# Fitting a nanobody to a helix and an exposed strand

A strand edge offers backbone hydrogen bonds to any partner that lines up with it, whereas a helix mostly presents side chains, polar and greasy together. A binder spanning both must satisfy two kinds of chemistry in one pose. That was the problem posed by this site on a YCII-related domain-containing protein from an uncultured Thermomicrobiales bacterium. Every structure and outcome here was predicted by a model, and none was checked by experiment.

Target sequence: MVLLMEARPSSRIGQDKEGVIGMALFAVVLEFSNDTERRGEVRPAHRQYLATLLEEGKLQQSGPFTDDTGALLIYDAADIAEVQEILSNDPYTPAGIIVGATIKEWNVVISRLEDKDKRP

Starting nanobody: EVQLVESGGGLVQPGGSLRLSCTASGMFSDTHNLGWYRQAPGNQRELAATILSTGLPIYADSVKGRFTISRDKNTVYLQMNSLKPEDTAVYYCHLLNQYSPYDSDEYWGQGTQVTVSS

In silico complex, binder last:
Amino acid sequence: MVLLMEARPSSRIGQDKEGVIGMALFAVVLEFSNDTERRGEVRPAHRQYLATLLEEGKLQQSGPFTDDTGALLIYDAADIAEVQEILSNDPYTPAGIIVGATIKEWNVVISRLEDKDKRP
Amino acid sequence: EVQLVESGGGLVQPGGSLRLSCTASGMFSDTHNLGWYRQAPGNQRELAATILSTGLPIYADSVKGRFTISRDKNTVYLQMNSLKPEDTAVYYCHLLNQYSPYDSDEYWGQGTQVTVSS
């Protein structure tokens, strides 16, 4: 069963469960600097920020790539201007940990993502 | 009161390069993002690249690896390499003036034409 058809079809207009109209999903690929020690020092603050975004409904998924070069984040935002602000406020940004970002607006048509920690 | 003056567009063959520049002037905050959106005929205006006030560059997936954005204070540059016919568009300089999450102003240049054709 495709889950997206009942709660959130591809249109956000008229189906705003978060009180926001015109929201979209953005796939963002972050590039990390080579300073892994500095990244580790800032990571707790970064993860706290991501937890806040998750609680506010502004972050759907986040995880580092397995080659440790960066991360994929799925933001739920009104537009690219909001994505820019979310990135500006990430502790990794002023710390110089994020050295580049690539954005693509994205529609979820089919979804079956599960909590990875609960996989058998 | 905010003025954005673009330059550097033109006609180029596929595989060629162009360098766009945009200078912002007027009254705007030190916490502003400068960048480039583009619009091909019949299409929506889309992000090409922008650079945050912190210096973080952000790229659309379609241009990553071919375009390089940089800034010197209130001047932003877009180096466009390995140009393709799909890059043909009017390129608009864009300033996003961030005061708070709730109060942002956007400003647009008049655009410069980039045409990639044999």
């Amino acid at each position: 069963m495709v889950l997206l058809m009942e709660a959130r079809p591809s249109s956000r207009i008229g189906q705003d469960k978060e009180g926001v109209i015109g929201m979209a999903l953005f796939a963002v690929v972050l590039e990390f600097s080579n300073d892994t020690e500095r990244r580790g020092e800032v990571r707790p603050a970064h993860r706290q920020y991501l937890a806040t975004l998750l609680e506010e409904g502004k972050l759907q998924q986040s995880g580092p790539f397995t080659d440790d070069t960066g991360a994929l984040l799925i933001y739920d935002a009104a537009d690219i201007a909001e994505v820019q602000e979310i990135l500006s406020n990430d502790p990794y940004t002023p710390a110089g940990i994020i050295v580049g970002a690539t954005i693509k607006e994205w529609n979820v048509v089919i979804s079956r993502l599960e909590d990875k920690d609960k996989r058998p | 009161e905010v003025q954005l003056v673009e330059s550097g567009g033109g006609l180029v063959q596929p595989g060629g390069s162009l360098r766009l520049s945009c200078t912002a002037s007027g009254m705007f905050s030190d916490t502003h993002n400068l960048g480039w959106y583009r619009q091909a005929p019949g299409n929506q205006r889309e992000l090409a690249a922008t650079i945050l006030s912190t210096g973080l560059p952000i790229y659309a997936d379609s241009v990553k690896g071919r375009f390089t954005i940089s800034r010197d204070k209130n001047t932003v540059y877009l180096q466009m390499n390995s140009l393709k016919p799909e890059d043909t568009a009017v390129y608009y300089c864009h300033l996003l003036n961030q005061y708070s999450p709730y109060d942002s102003d956007e400003y647009w240049g008049q655009g410069t034409q980039v045409t990639v054709s044999s």

Residues are numbered sequentially along each chain, rather than by an antibody scheme. Initially, the binder's P57, Y59 and D61 paired through their backbones with target A101 and I103, while CDR1, CDR3 and part of CDR2 met the helix spanning target I80 to N89. Each round was compared with the parent sequence, the best design up to that point.

## 1. L56I and L96T

Swapping L56I and L96T together was predicted to be severely damaging. The binder's L56, in CDR2, had rested against target T93, I98, V99 and G100, and its L96, in CDR3, against target A81. The variant had no reliable pose. Both replacements branch close to the backbone and may have fitted these nonpolar contacts poorly, though either could have been responsible.

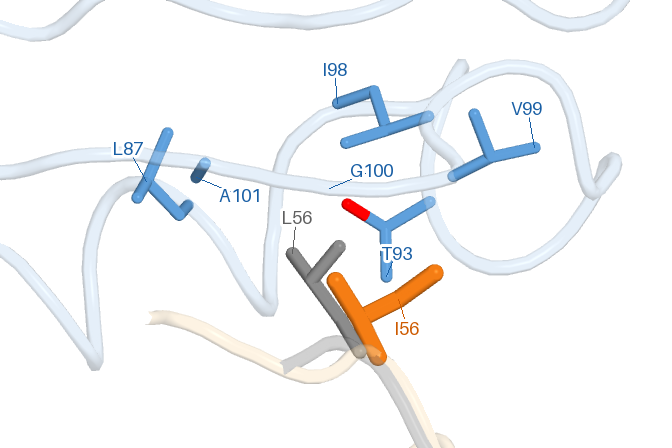
L56I near target T93, I98, V99 and G100, with the old side chain gray, the new one orange and target residues blue. Only one of the repeated predictions is pictured each time, with dashes for its possible hydrogen bonds; some don't hold up in repeat predictions, and the text doesn't count them.

## 2. L52V and P101L

L52V with P101L was predicted to do heavy damage. The binder's L52, in CDR2, had lain against target Q84 and S88, and P101, in CDR3, against target E85. No convincing complex emerged. Valine has less reach than leucine, and replacing proline loosens a loop, but the two effects could not be separated.

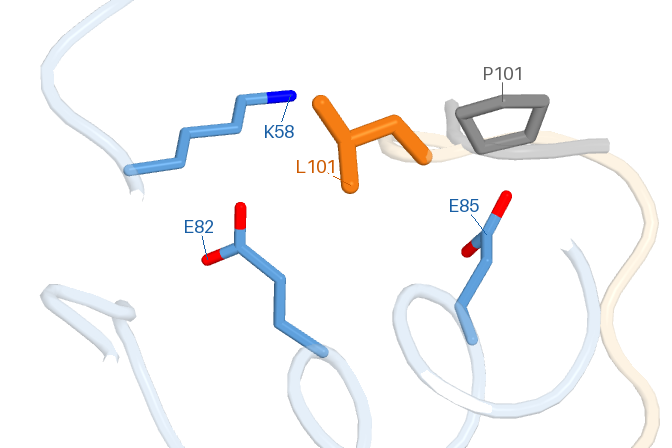
P101L, overlaid on the earlier pose, near target E82 and E85.

## 3. L52R and Y59F

The predicted effect of L52R and Y59F was strongly damaging. Arginine put a long, charged side chain where the binder's leucine had met target Q84 and S88. Phenylalanine removed only a hydroxyl from CDR2's Y59, which had bonded to target A101 and I103 through its backbone. Arginine seemed the likelier culprit, but without a dependable pose that remained a guess.

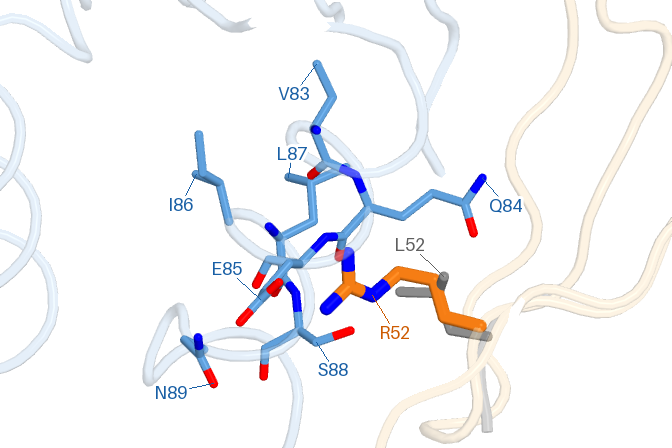
L52R, overlaid on the earlier pose, beside target Q84, L87 and S88.

## 4. N33Q and T54A

Together, N33Q and T54A were predicted to be very damaging. In CDR1, N33 had hydrogen-bonded to target Q84, and in CDR2, T54 had touched target T93. The model could not place the variant with confidence. Lengthening the amide may have misaligned the bond, while alanine offered less surface for contact.

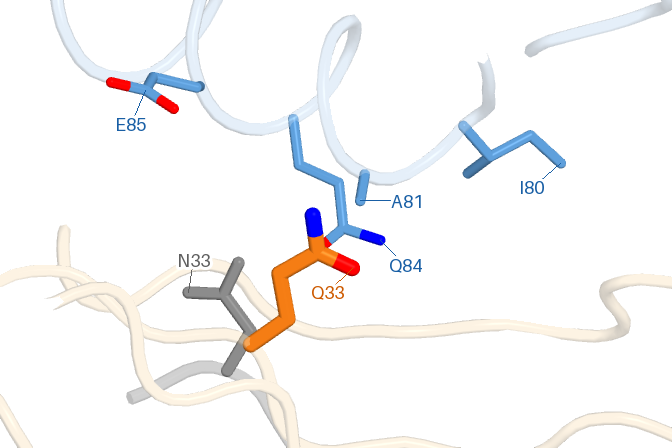
N33Q, overlaid on the earlier pose, near target A81, Q84 and E85.

## 5. Y102G

The single swap Y102G was predicted to be advantageous. The binder's tyrosine, in CDR3, had made no consistent target contact, whereas glycine formed a backbone hydrogen bond to target E85. Losing the ring and gaining flexibility plausibly let the main chain approach the helix. This variant became the parent sequence.

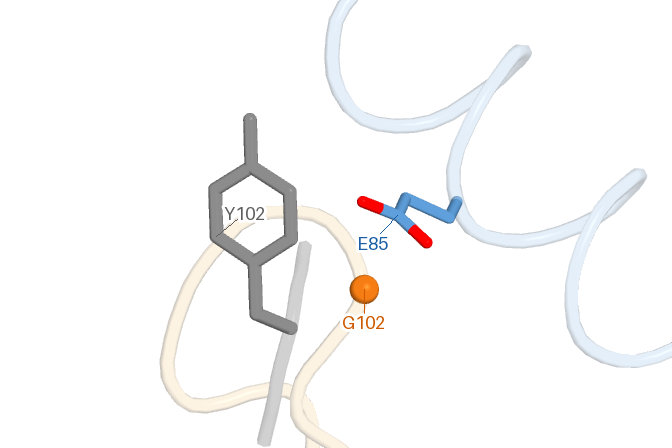
Y102G beside target E85, with the old binder overlaid on the new pose.

## 6. Q98L

On its own, Q98L was predicted to be severely damaging. The binder's Q98, in CDR3, had hydrogen-bonded to the backbone of target A81 and leaned on target E85. The leucine variant lacked a trustworthy pose. Leucine's side chain cannot make that bond, which may have mattered in this particular parent sequence.

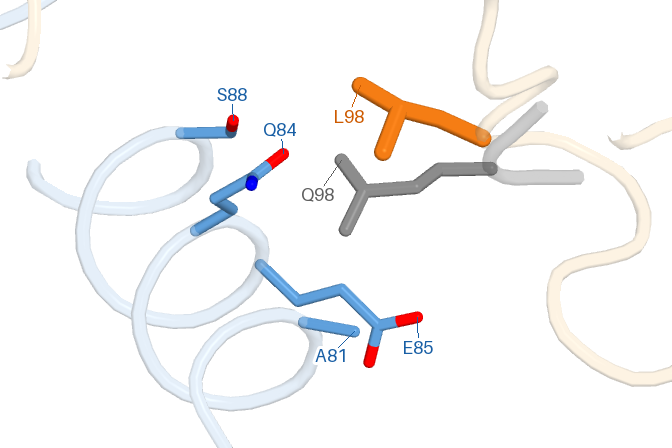
Q98L near target A81, Q84, E85 and S88.

## 7. N33L and Q98N

Heavy damage was predicted for N33L combined with Q98N. Leucine removed the binder amide that had bonded to target Q84, and asparagine shortened the side chain that had reached target A81 and E85. Two polar links to the helix were thus at risk together, and no credible pose was found.

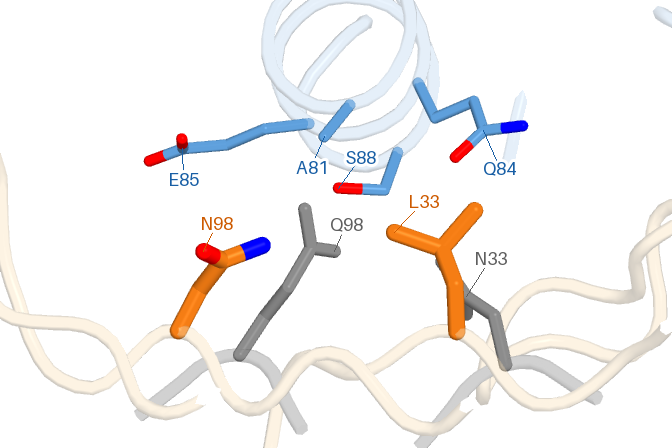
Q98N and N33L near target A81, Q84, E85 and S88.

## 8. T31K and P101R

T31K and P101R were jointly predicted to be advantageous. Binder position 31, in CDR1, had no stable target contact before or after. The binder's P101 had only grazed target E85, and arginine found no lasting partner, while binder Q98 lost its packing against that glutamate. Added positive charge might suit the acidic helix, but the contacts did not explain the gain. Both swaps were carried forward.

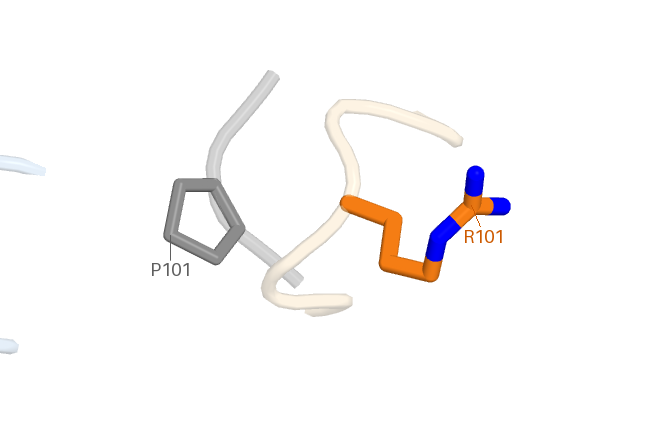
P101R, with the old binder overlaid on the new pose and no target residue near enough to draw.

## 9. N33A and D105E

The pair N33A and D105E was predicted to be damaging. Alanine gave up the binder's hydrogen bond to target Q84 and scarcely reached that residue, which binder L52 also stopped touching. CDR3 position 105 had no regular contact with either side chain. Binder K31 gained a hydrogen bond to target N89 and binder Q98 regained target E85, apparently too little to offset the losses.

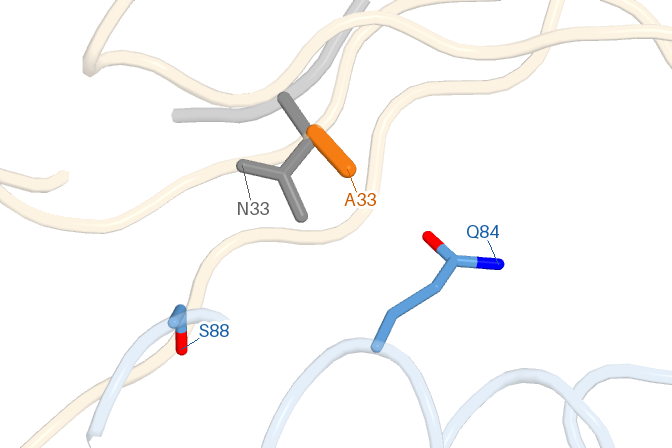
N33A near target Q84 and S88.

## 10. L96I and E106I

Damage was the prediction for L96I with E106I. The binder's L96 had sat against target A81, but isoleucine only brushed target A81 and Q84. Position 106, also in CDR3, made no steady contact in either form. Leucine's shape may have suited the helix better, although exchanging a charge for a greasy side chain could also have contributed.

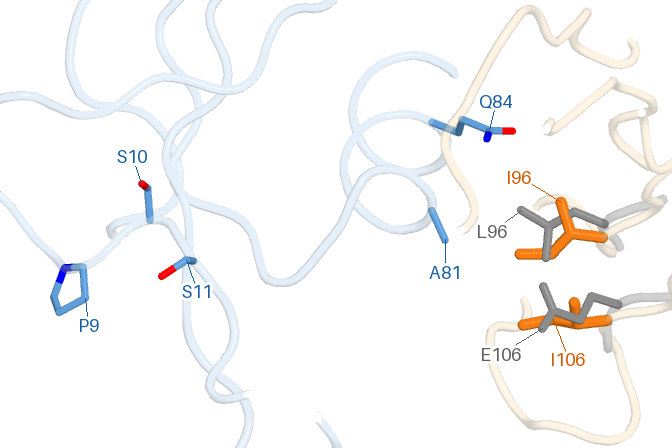
L96I and E106I, with target P9, S10, S11, A81 and Q84.

## 11. T50R and L52P

T50R alongside L52P was predicted to be highly damaging. Both CDR2 residues had been in contact with target Q84, and the variant found no secure placement. Arginine may have crowded the helix, and proline, lacking a backbone NH, may have distorted CDR2.

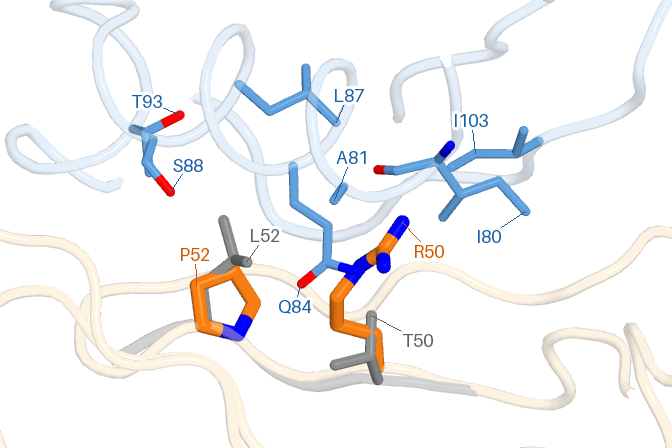
L52P and T50R, overlaid on the earlier pose, near target Q84, L87 and S88.

## 12. P57G and Y59Q

For P57G and Y59Q, the prediction was severe damage. The binder kept its backbone bonds to target A101 and I103, though glycine lost proline's contact with target G100. The new glutamine touched and hydrogen-bonded to target T102, binder D61 also met that threonine, and framework Y37 reached target I80 and Q84. These added contacts left the outcome unexplained, although glycine's flexibility or the missing aromatic ring might have destabilized CDR2.

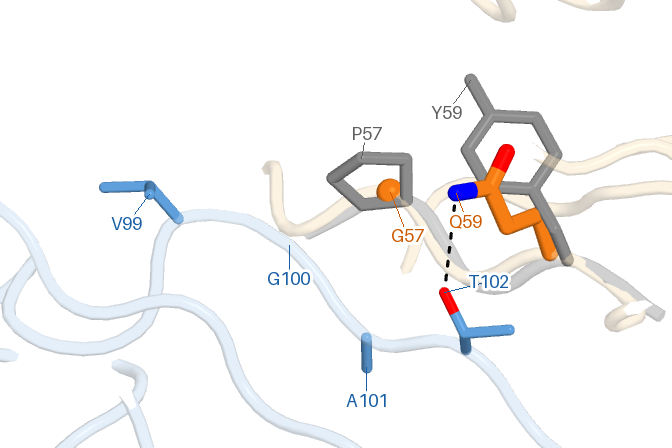
Y59Q and P57G along target V99, G100, A101 and T102.

## 13. P57F and Y59K

Introducing P57F and Y59K was predicted to be gravely damaging. The original binder residues had paired with target A101 and I103, with proline also covering target G100. No reliable pose remained. Backbone bonds need no particular side chain in principle, but a bulky ring or a new charge could have upset their alignment.

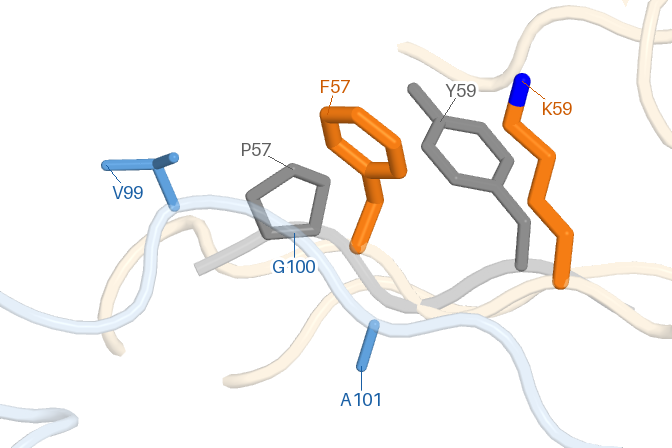
Y59K and P57F near target V99, G100 and A101.

## 14. L52G and S104N

L52G plus S104N was predicted to cause major damage. Glycine removed the binder side chain that had rested on target Q84, whereas S104, in CDR3, had made no persistent contact. The pose became uncertain. This fitted the earlier results at binder position 52, although none isolated the leucine's role.

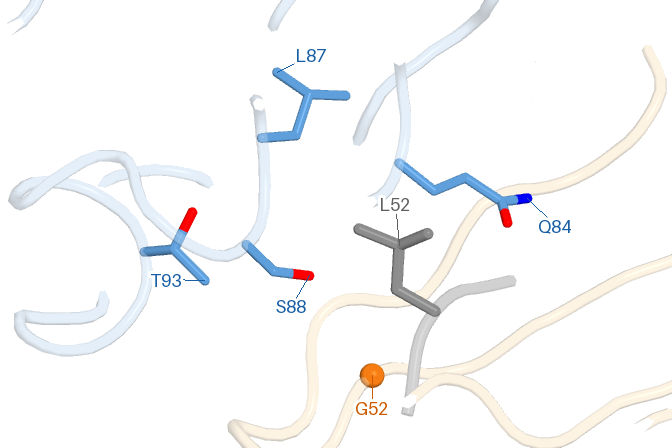
L52G near target Q84, L87, S88 and T93.

## 15. N33S and Q98L

N33S with Q98L was predicted to be advantageous. The binder's smaller serine kept the hydrogen bond to target Q84. Its Q98, by now bonded to target S88, gave way to a leucine lying against target Q84 and E85. Binder K31 settled on target S88 and bonded to target N89, and binder Y37 bonded to target Q84, while binder T50 and L52 lost contact with that glutamine.

Q98L had been severely damaging in round 6, so its effect evidently depended on context. Serine may have made room for it, or the swaps from round 8 may have shifted the loops. Both new swaps entered the parent sequence.

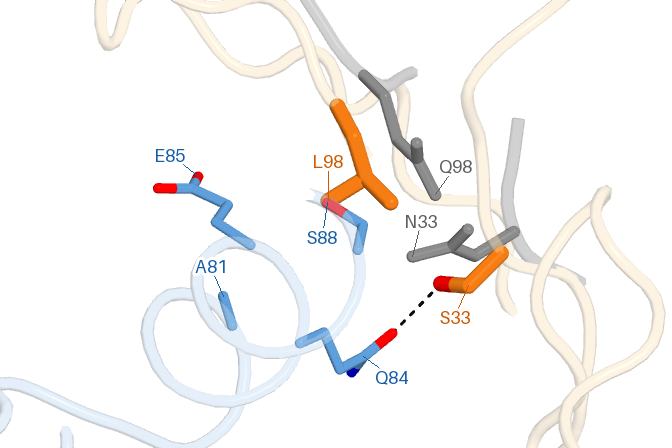
Q98L and N33S near target A81, Q84, E85 and S88.

## 16. K31R

K31R was predicted to be tolerated, with essentially no change. The binder's lysine had touched target S88 and hydrogen-bonded to target N89. Arginine bonded to both, while binder L96 lost contact with target Q84. Either long, basic side chain seemed able to serve this end of the helix, and the parent sequence kept lysine.

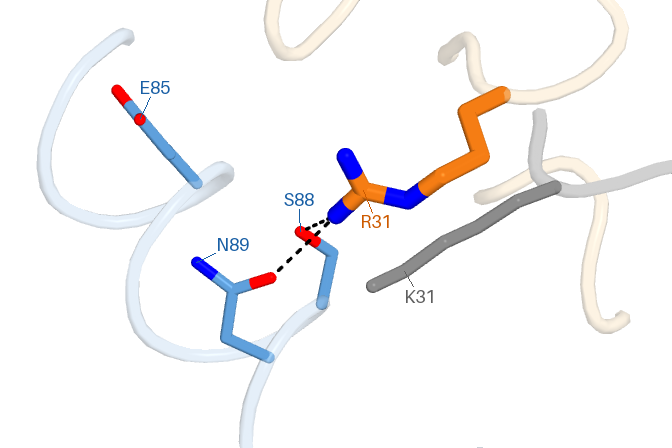
K31R near target E85, S88 and N89.

## 17. P57Q

The prediction for P57Q was that it would be tolerated, with no clear gain. The binder's proline had lain over target V99 and G100 and made a backbone bond to target A101. Glutamine lost that packing but kept the bond and, having a backbone NH, added another to target V99, which binder L56 no longer touched. The exchange appeared even, so proline stayed.

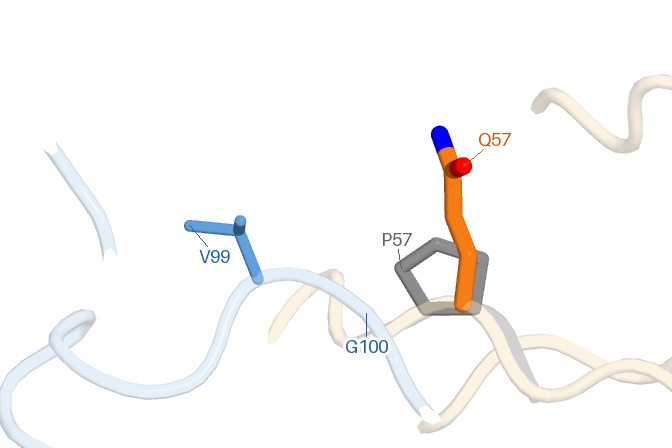
P57Q beside target V99 and G100.

## The resulting design

The best design came from round 15 and carried T31K, N33S, Q98L, P101R and Y102G. It had a confidently modelled interface and was predicted to be far better than the start.

Final nanobody: EVQLVESGGGLVQPGGSLRLSCTASGMFSDKHSLGWYRQAPGNQRELAATILSTGLPIYADSVKGRFTISRDKNTVYLQMNSLKPEDTAVYYCHLLNLYSRGDSDEYWGQGTQVTVSS

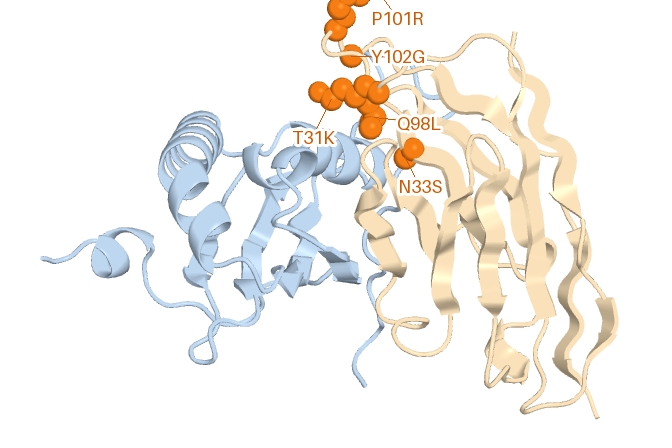
The whole final complex, with the target pale blue, the binder pale orange and side chains that differ from the start as orange spheres.

## What the target wants

Along the strand, the predictions favored backbone pairing of binder positions 57, 59 and 61 with target A101 and I103. Position 57 accepted proline or glutamine, and tyrosine remained the safest choice at 59. Binder L56 covered target T93 and I98 to G100, and binder I58 met target L87 and I103. Salt bridges joined binder D61 to target K104 and binder K64 to target E31.

Along the helix, they favored a small hydrogen-bonding side chain at binder position 33, sharing target Q84 with binder Y37, and lysine or arginine at 31 for target S88 and N89. Binder leucines at 47, 52 and 96 supplied nonpolar contact, as did leucine at 98 in the right context. Glycine was preferred to tyrosine at binder position 102.

The predictions argued against replacing binder L52, putting β-branched residues at 56 or 96, placing a larger or nonpolar residue at 33, or changing 57 and 59 together. Most of these warnings came from paired swaps, so the blame on any single residue remains an inference.